The target is a YcnI-like domain-containing protein from Betaproteobacteria.

Target sequence: MIRSAVVLALLAGSAQAHVMLQQKYAPAGSDYKAVFQVAHGCDGAATTGLRVIVPAGVTMAKPAARAGWKLDIETAADQRVTAVRWHGGTLPDTQFDEFAMLLSLPAEAGKLYFKVEQWCGKRKIGWTGIPVAGQAEPEHPAPVLELAPAAGSGHHHH

Starting nanobody, numbered sequentially along the chain: QVQLVESGGGLVQPGGSLRLSCAASGFTSKIYSMGWYRQAPGKQRELVARFNFDGSTNYADSVKGRFTISGDNAKNTVYLQMNSLKPEDTAVYYCNAEIAYGDDGGYLILYWGQGTQVTVSS

Predicted starting complex, target first:
């Protein structure tokens, strides 16, 4: 029996796949719908909560309501949304679902890492890893949005 | 306000050497990495070498063994020593930096220098 795929399993095990952005690229300074796709629970257990940390530089974040889930919006003293949490629902491991928010993206090209806490009952997985070029991929990477330069960078809408 | 100041480009014969430098200033948060990209006419911009401020480095296959990137964390400066230069190394070389915005580590702003011309011709 040829088991060549077993070698790949030793290296790439459970890396990347549980929480991902549907669209990984957007123009800096644009309005953007972030869609977080949750494809698996925690070792077979259902997802019951998802908390997304909204990076500094995002000036507006408005989470989508979801039937069957409660929604908490966390804010800083200046009223900027700093995190959004959906909880009290159930997403079985055999299903996927999407959790969305509308964002006003920062003006400078770069990368936005959305650190995510996934809850399966009392268990938590932190999708917080930031890759370093030339090193192995994090076991639990943060979803990343790549911000392209706005068309005509340096252009002003005034 | 963030500035990347490049120097060291020029005209050199094949087999020659050049040393590029890039100093970052005007930032208020942590620099995660600095590096060099190059773009020849009609080609896409490509990574040459990257210095991560944890001390690790990364090189394009085409420059391994000939180019060395190094960093001076105290001066927020990276250097690219380019030896055994070939006509194929002719390009505009751009300094690049990934610099954090704010304290949460979730937003890395990508800054570019204006570029310095490296020309390798006989």
């Amino acid at each position: 029996m040829i088991r060549s795929a077993v070698v790949l399993a030793l290296l790439a095990g459970s890396a990347q796949a549980h929480v991902m952005l549907q669209q990984k690229y957007a123009p800096a300074g644009s309005d953007y719908k972030a869609v977080f796709q949750v494809a698996h629970g925690c070792d077979g257990a259902a997802t019951t909560g998802l908390r997304v940390i909204v990076p500094a530089g995002v000036t507006m974040a408005k989470p989508a309501a979801r039937a069957g889930w409660k929604l908490d919006i966390e804010t800083a003293a200046d009223q900027r949304v700093t995190a959004v949490r959906w909880h009290g629902g159930t997403l079985p491991d055999t299903q996927f679902d999407e959790f969305a928010m509308l964002l006003s993206l920062p003006a400078e090209a770069g990368k936005l890492y959305f650190k995510v806490e996934q809850w399966c009952g009392k268990r938590k997985i932190g999708w917080t890893g930031i890759p370093v070029a030339g090193q192995a991929e994090p076991e639990h990477p943060a979803p990343v949005l790549e911000l392209a330069p706005a068309a005509g960078s340096g252009h002003h809408h005034h | 306000q963030v500035q990347l100041v490049e120097s060291g480009g020029g005209l050199v014969q094949p087999g020659g050497s050049l040393r590029l430098s890039c100093a970052a200033s005007g930032f208020t948060s942590k620099i995660y990495s600095m590096g060099w990209y190059r773009q020849a006419p009609g080609k896409q911009r490509e990574l040459v070498a990257r210095f991560n401020f944890d001390g690790s480095t990364n090189y394009a296959d085409s420059v391994k063994g000939r180019f060395t990137i190094s960093g001076d964390n105290a001066k927020n400066t990276v250097y690219l020593q380019m030896n055994s230069l070939k006509p194929e190394d002719t390009a505009v070389y751009y300094c690049n930096a990934e610099i954090a915005y704010g304290d949460d580590g979730g937003y890395l702003i990508l800054y570019w220098g204006q570029g310095t011309q490296v020309t390798v011709s006989s």

All structures and binding outcomes here come from computational prediction, and none has been measured.

What happens with G102->D and G106->A in the nanobody's CDR3? In the starting design, the first reference, G102 grazes target A56, and G106 forms a backbone hydrogen bond with target Y113.

Result: The pair is predicted to improve binding and becomes the reference. A106 keeps the backbone bond and adds packing on target P55, while D102 still only grazes A56. Binder D104 trades its hydrogen bond to A56 for a salt bridge with target K115. The new methyl may fill a small gap, though neither change is tested alone.

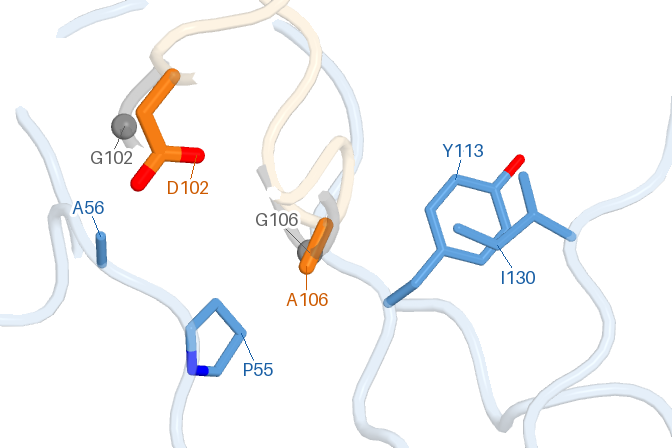
G106->A and G102->D near target P55, A56 and Y113, with old side chains gray, new ones orange and target residues blue. The close-ups each come from a single predicted structure, whose polar contacts are dashed; the text goes by what most predictions agree on, which may be fewer bonds.

How does a mutant with Y101->Q, A106->W and L108->E fare? In CDR3, Y101 rests on target A56 and G57, A106 meets target P55 and Y113, and L108 packs on Y113 while pairing backbones with target K111.

Result: Predicted binding is greatly impaired, and the reference stands. No reliable pose emerges. Tryptophan may crowd position 106, and the polar replacements may sacrifice packing.

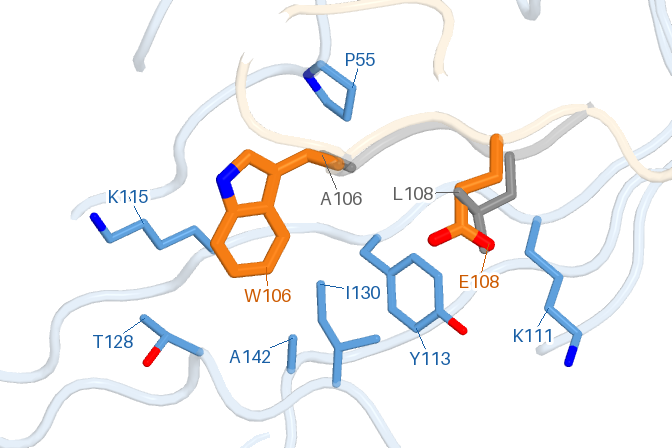
A106->W and L108->E beside target P55, K111, Y113 and K115.

What about S29->K in CDR1, with I99->V and L110->S in CDR3? Only L110 has steady contacts, lying against target G110 and bonding to the backbone of target A109.

Result: This mutant is predicted to improve binding and takes over as the reference. S110 retains the backbone bond without the packing, K29 and V99 make no lasting contact, and binder D104 loses its salt bridge. The contacts do not explain the gain.

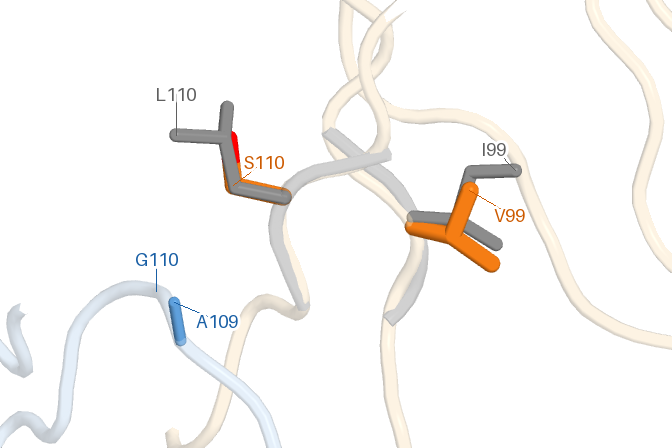
L110->S and I99->V, shown with target A109 and G110.

What do Y107->E and L108->P do in CDR3? Y107 nestles among target G57, P106, L112 and L147 and hydrogen-bonds to the backbone of target E108. L108 contacts target K111 and Y113.

Result: They are expected to impair binding severely and are dropped. The model cannot place the nanobody with confidence. Glutamate probably suits this largely nonpolar patch poorly, and proline lacks the amide hydrogen used in backbone pairing.

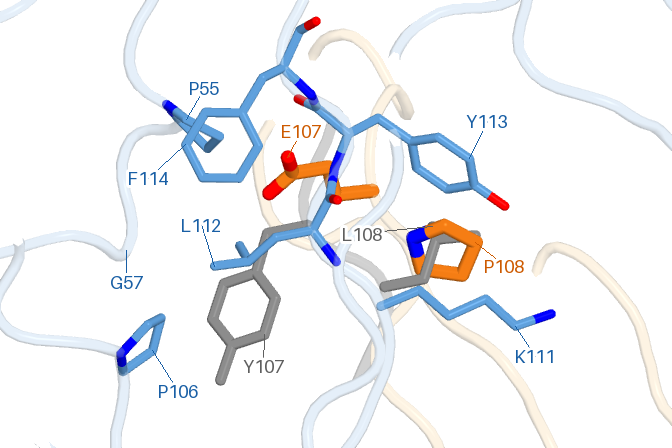
Y107->E and L108->P laid onto the reference pose, near target G57, P106, K111, L112 and Y113.

What follows from D54->G in CDR2 and Y101->V in CDR3? D54 hydrogen-bonds to target Q135, and Y101 covers target A56 and G57.

Result: Predicted binding is essentially unchanged, so the reference stays. G54 loses steady contact, and V101 only brushes A56. Binder N52 and S56 lose their original hydrogen bonds, and Y107 leaves target L147. New contacts from binder R50, S56 and T57 to target A133 and G134 may compensate.

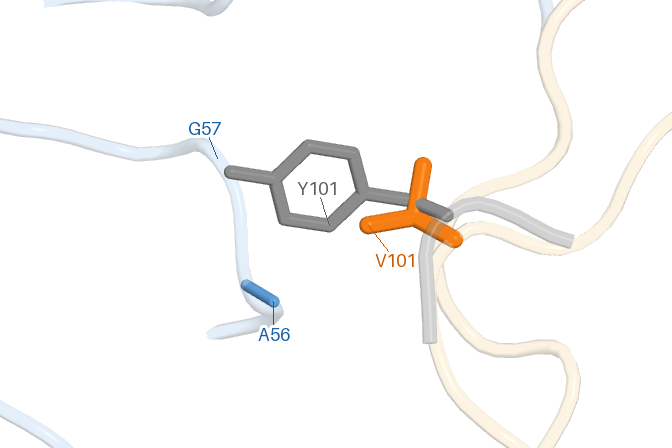
Y101->V next to target A56 and G57.

How do Y101->W and I109->L compare with the reference? Within CDR3, Y101 sits on target A56 and G57, and I109 on target E108.

Result: A large impairment of binding is predicted, and neither change is kept. Both new residues touch the same partners as before, so the contacts leave the loss unexplained.

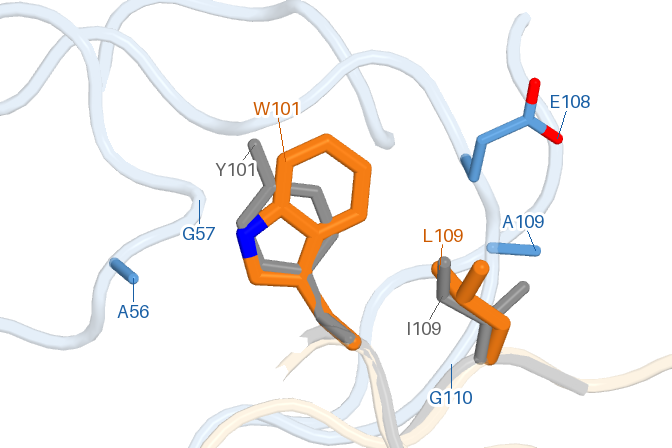
Y101->W and I109->L with target A56, G57 and E108.

What is the effect of D54->E in CDR2 and S110->T in CDR3? D54 bonds to target Q135, and S110 to the backbone of target A109.

Result: Binding is predicted to stay about level, leaving the reference in place. T110 preserves the backbone bond, E54 has no steady partner, and binder R50 gains packing on target A133. As with glycine at 54, the bond from this position to Q135 seems dispensable.

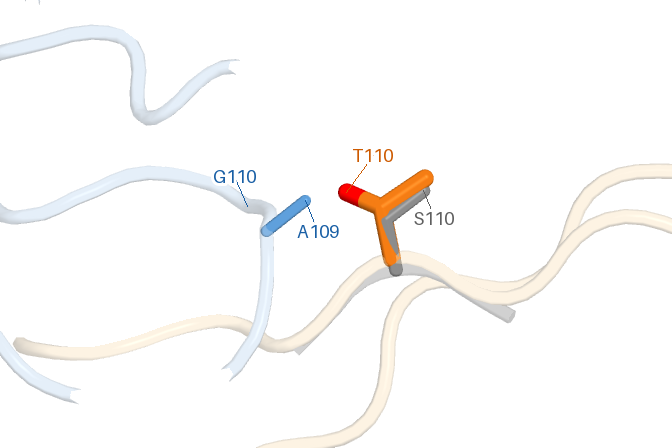
S110->T alongside target A109 and G110.

What happens with S56->N in CDR2 and A106->I in CDR3? S56 touches and hydrogen-bonds to target Q135, while A106 packs on target P55 and pairs with the backbone of target Y113.

Result: The mutant is predicted to impair binding and is set aside. I106 keeps its backbone bond and spreads onto Y113 and target K115. However, N56 only skims the target, binder N52 lets go of target V132 and A133, and binder N58 leaves target G134. The loosened CDR2 may outweigh the extra packing.

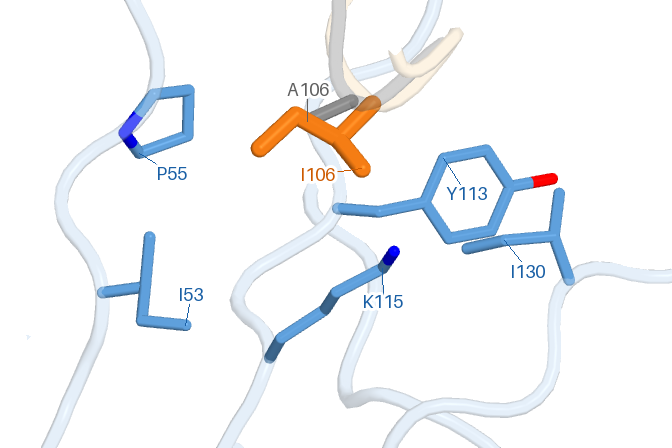
A106->I among target P55, Y113 and K115.

How about N58->Y in CDR2 and D102->L in CDR3? N58 lies against target A133 and G134, and D102 grazes target A56.

Result: Together they are predicted to improve binding, giving a new reference. Y58 covers the same residues, and L102 now packs on A56. An aromatic ring and a nonpolar chain plausibly suit these small residues better than polar groups do, though their separate shares are unknown.

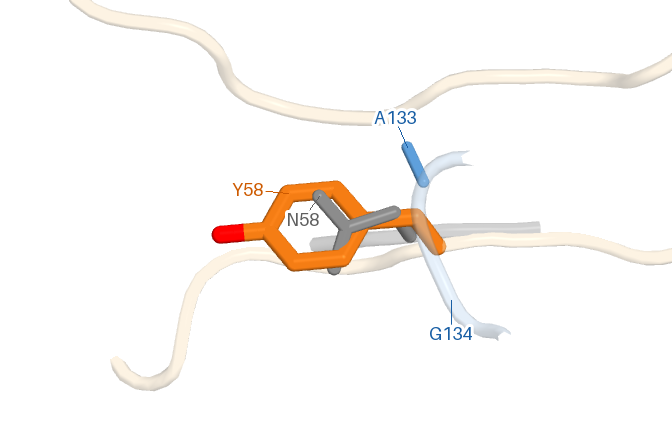
N58->Y against target A133 and G134.

What comes of Y107->T and Y111->A in CDR3? Y107 contacts target G57, P106, E108, L112 and L147, whereas Y111 has no steady partner.

Result: Binding is impaired in the prediction, and the reference holds. T107 bonds to the backbone of target A56 and packs on A56 and L112, while A111 stays out of contact. Binder D104 loses its backbone bond to target K115, and binder A106 and L108 lose their packing. The tyrosine at 107 may help seat the whole loop.

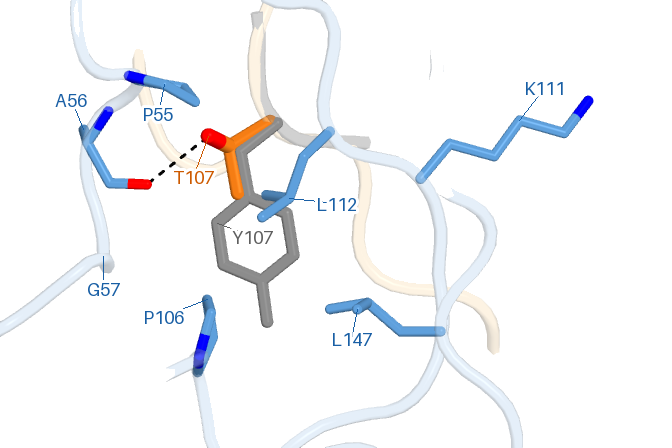
Y107->T near target A56, G57, P106, L112 and L147.

How does CDR3 respond to Y101->A and G105->D? Y101 rests on target A56 and G57, and G105 lightly touches target Y113 and I130.

Result: The changes are predicted to impair binding and are not carried forward. D105 gains a salt bridge with target K115 and packs on I130, but A101 loses contact and binder D104 loses its backbone bond to K115. The new charge pair apparently fails to offset the costs.

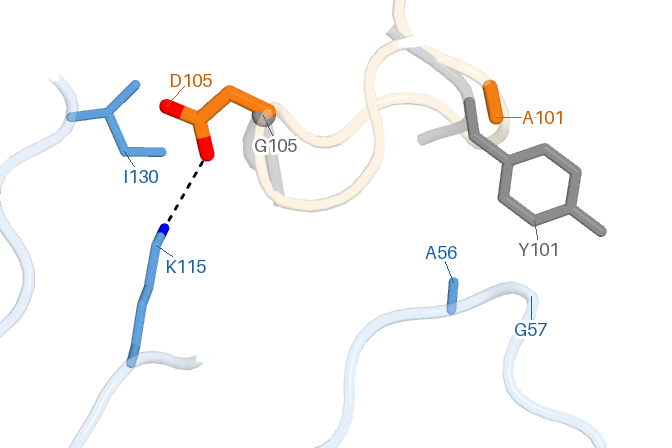
G105->D and Y101->A with target A56, G57, K115 and I130.

What about N52->K in CDR2 with Y101->D in CDR3? N52 packs on target V132 and bonds to the backbone of target A133, while Y101 meets target A56 and G57.

Result: The model predicts sharply impaired binding, so the reference remains. K52 keeps only the packing, D101 has no stable contact, and binder D54 releases target Q135. Charged groups may be poorly suited to both of these uncharged surfaces.

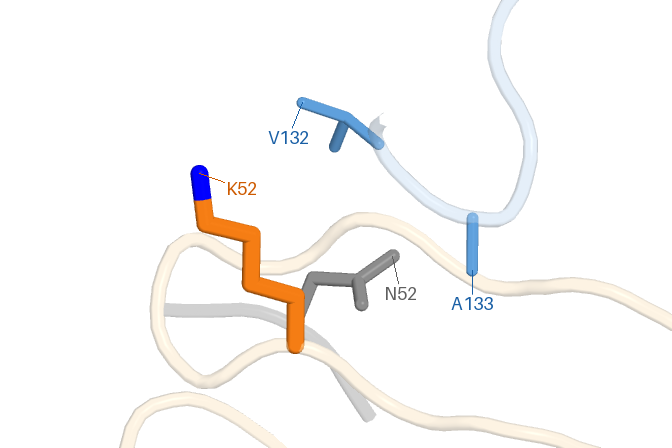
N52->K beside target V132 and A133.

What do R50->K, S56->F and T57->R do in CDR2? R50 leans on target A133, S56 bonds to target Q135, and T57 skims target A133 and G134.

Result: This combination is expected to impair binding and is discarded. K50 still meets A133 but sits near the positive target K111, F56 packs on Q135 without a hydrogen bond, and R57 just brushes G134. Charge repulsion and the lost bond may both contribute.

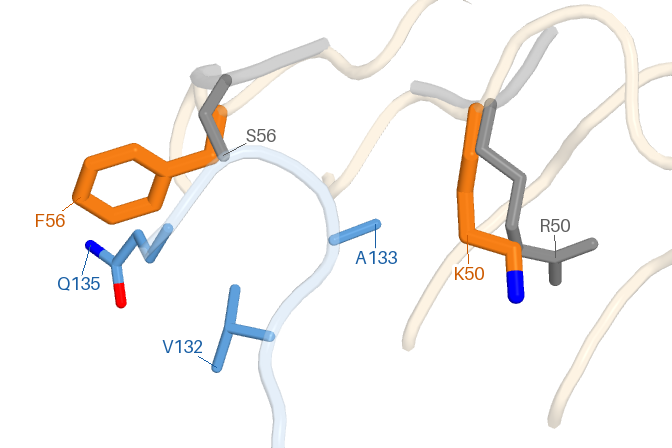
S56->F and R50->K near target V132, A133 and Q135.

How do D54->Q in CDR2 and Y107->L in CDR3 fare? D54 bonds to target Q135, and Y107 spans target G57, P106, L112 and L147 while bonding to target E108.

Result: Binding is predicted to be heavily impaired, and the reference is retained. L107 reaches only P106 and L112, and Q54 has no steady contact. Binder S56 switches its bond from Q135 to target A133, and binder Y58 leaves target G134. Since other changes at 54 are tolerated, losing the tyrosine is the likelier cause.

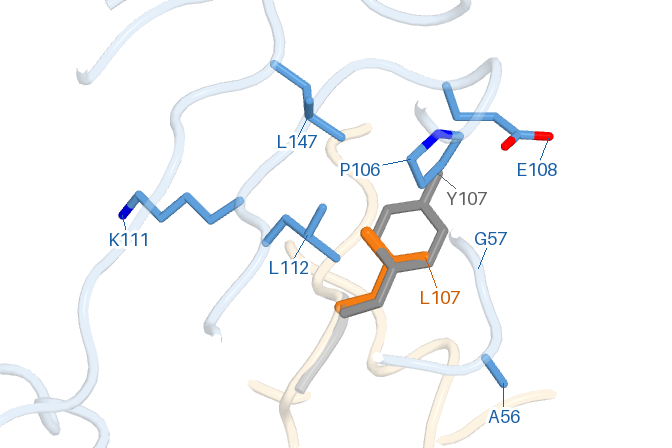
Y107->L among target G57, P106, E108, L112 and L147.

What happens with T57->P in CDR2, plus Y101->F and S110->Y in CDR3? T57 skims target A133 and G134, Y101 covers target A56 and G57, and S110 bonds to the backbone of target A109.

Result: The mutant is predicted to impair binding greatly and is not adopted. Y110 keeps the backbone bond, packs on target A109, G110, K111 and E146, and hydrogen-bonds to E146. Yet F101 meets only A56, P57 loses contact, and binder N52, D54 and S56 lose their hydrogen bonds. Proline may distort CDR2, though the changes cannot be separated.

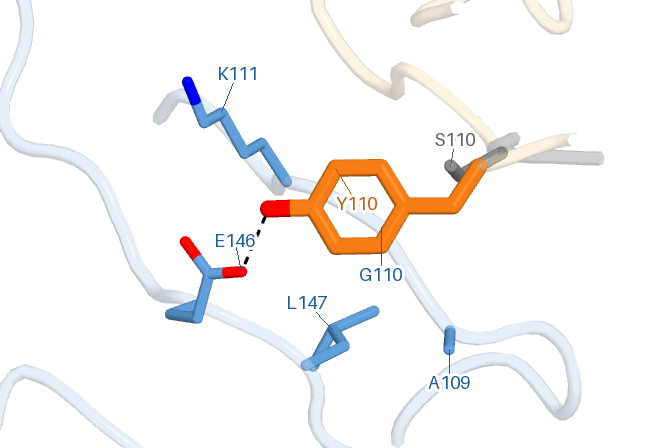
S110->Y with target A109, G110, K111 and E146.

The best design overall carries S29->K, N58->Y, I99->V, G102->L, G106->A and L110->S. It is predicted to bind far better than the start, with a confidently modelled interface.

Final sequence: QVQLVESGGGLVQPGGSLRLSCAASGFTKKIYSMGWYRQAPGKQRELVARFNFDGSTYYADSVKGRFTISGDNAKNTVYLQMNSLKPEDTAVYYCNAEVAYLDDGAYLISYWGQGTQVTVSS

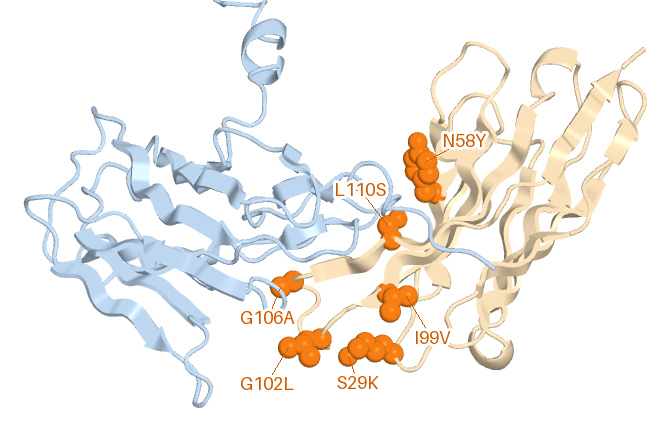
The whole final complex, with the target pale blue, the binder pale orange and side chains that differ from the start as orange spheres.

What does this target want from a binder? The predictions favor a CDR3 whose positions 106, 108 and 110 pair with the backbone of target Y113, K111 and A109. Binder Y107 appears central, combining broad nonpolar packing with a hydrogen bond, and every mutant replacing it fares worse. Around it, the preferred design has a small alanine at 106, leucine at 102 and 108, isoleucine at 109, serine or threonine at 110, and E98 facing target K111. Tyrosine is the safest choice at 101, although one valine mutant holds level.

In CDR2, the predictions favor R50, a hydrogen-bonding N52, a small polar S56 and an aromatic Y58 along target V132 to Q135, while position 54 is more forgiving. They argue against bulk at 106, proline at 57 or 108, charge at 52, 101 or 107, and extra local contacts that come with losses elsewhere. Because every mutant combines changes, these preferences remain inferences.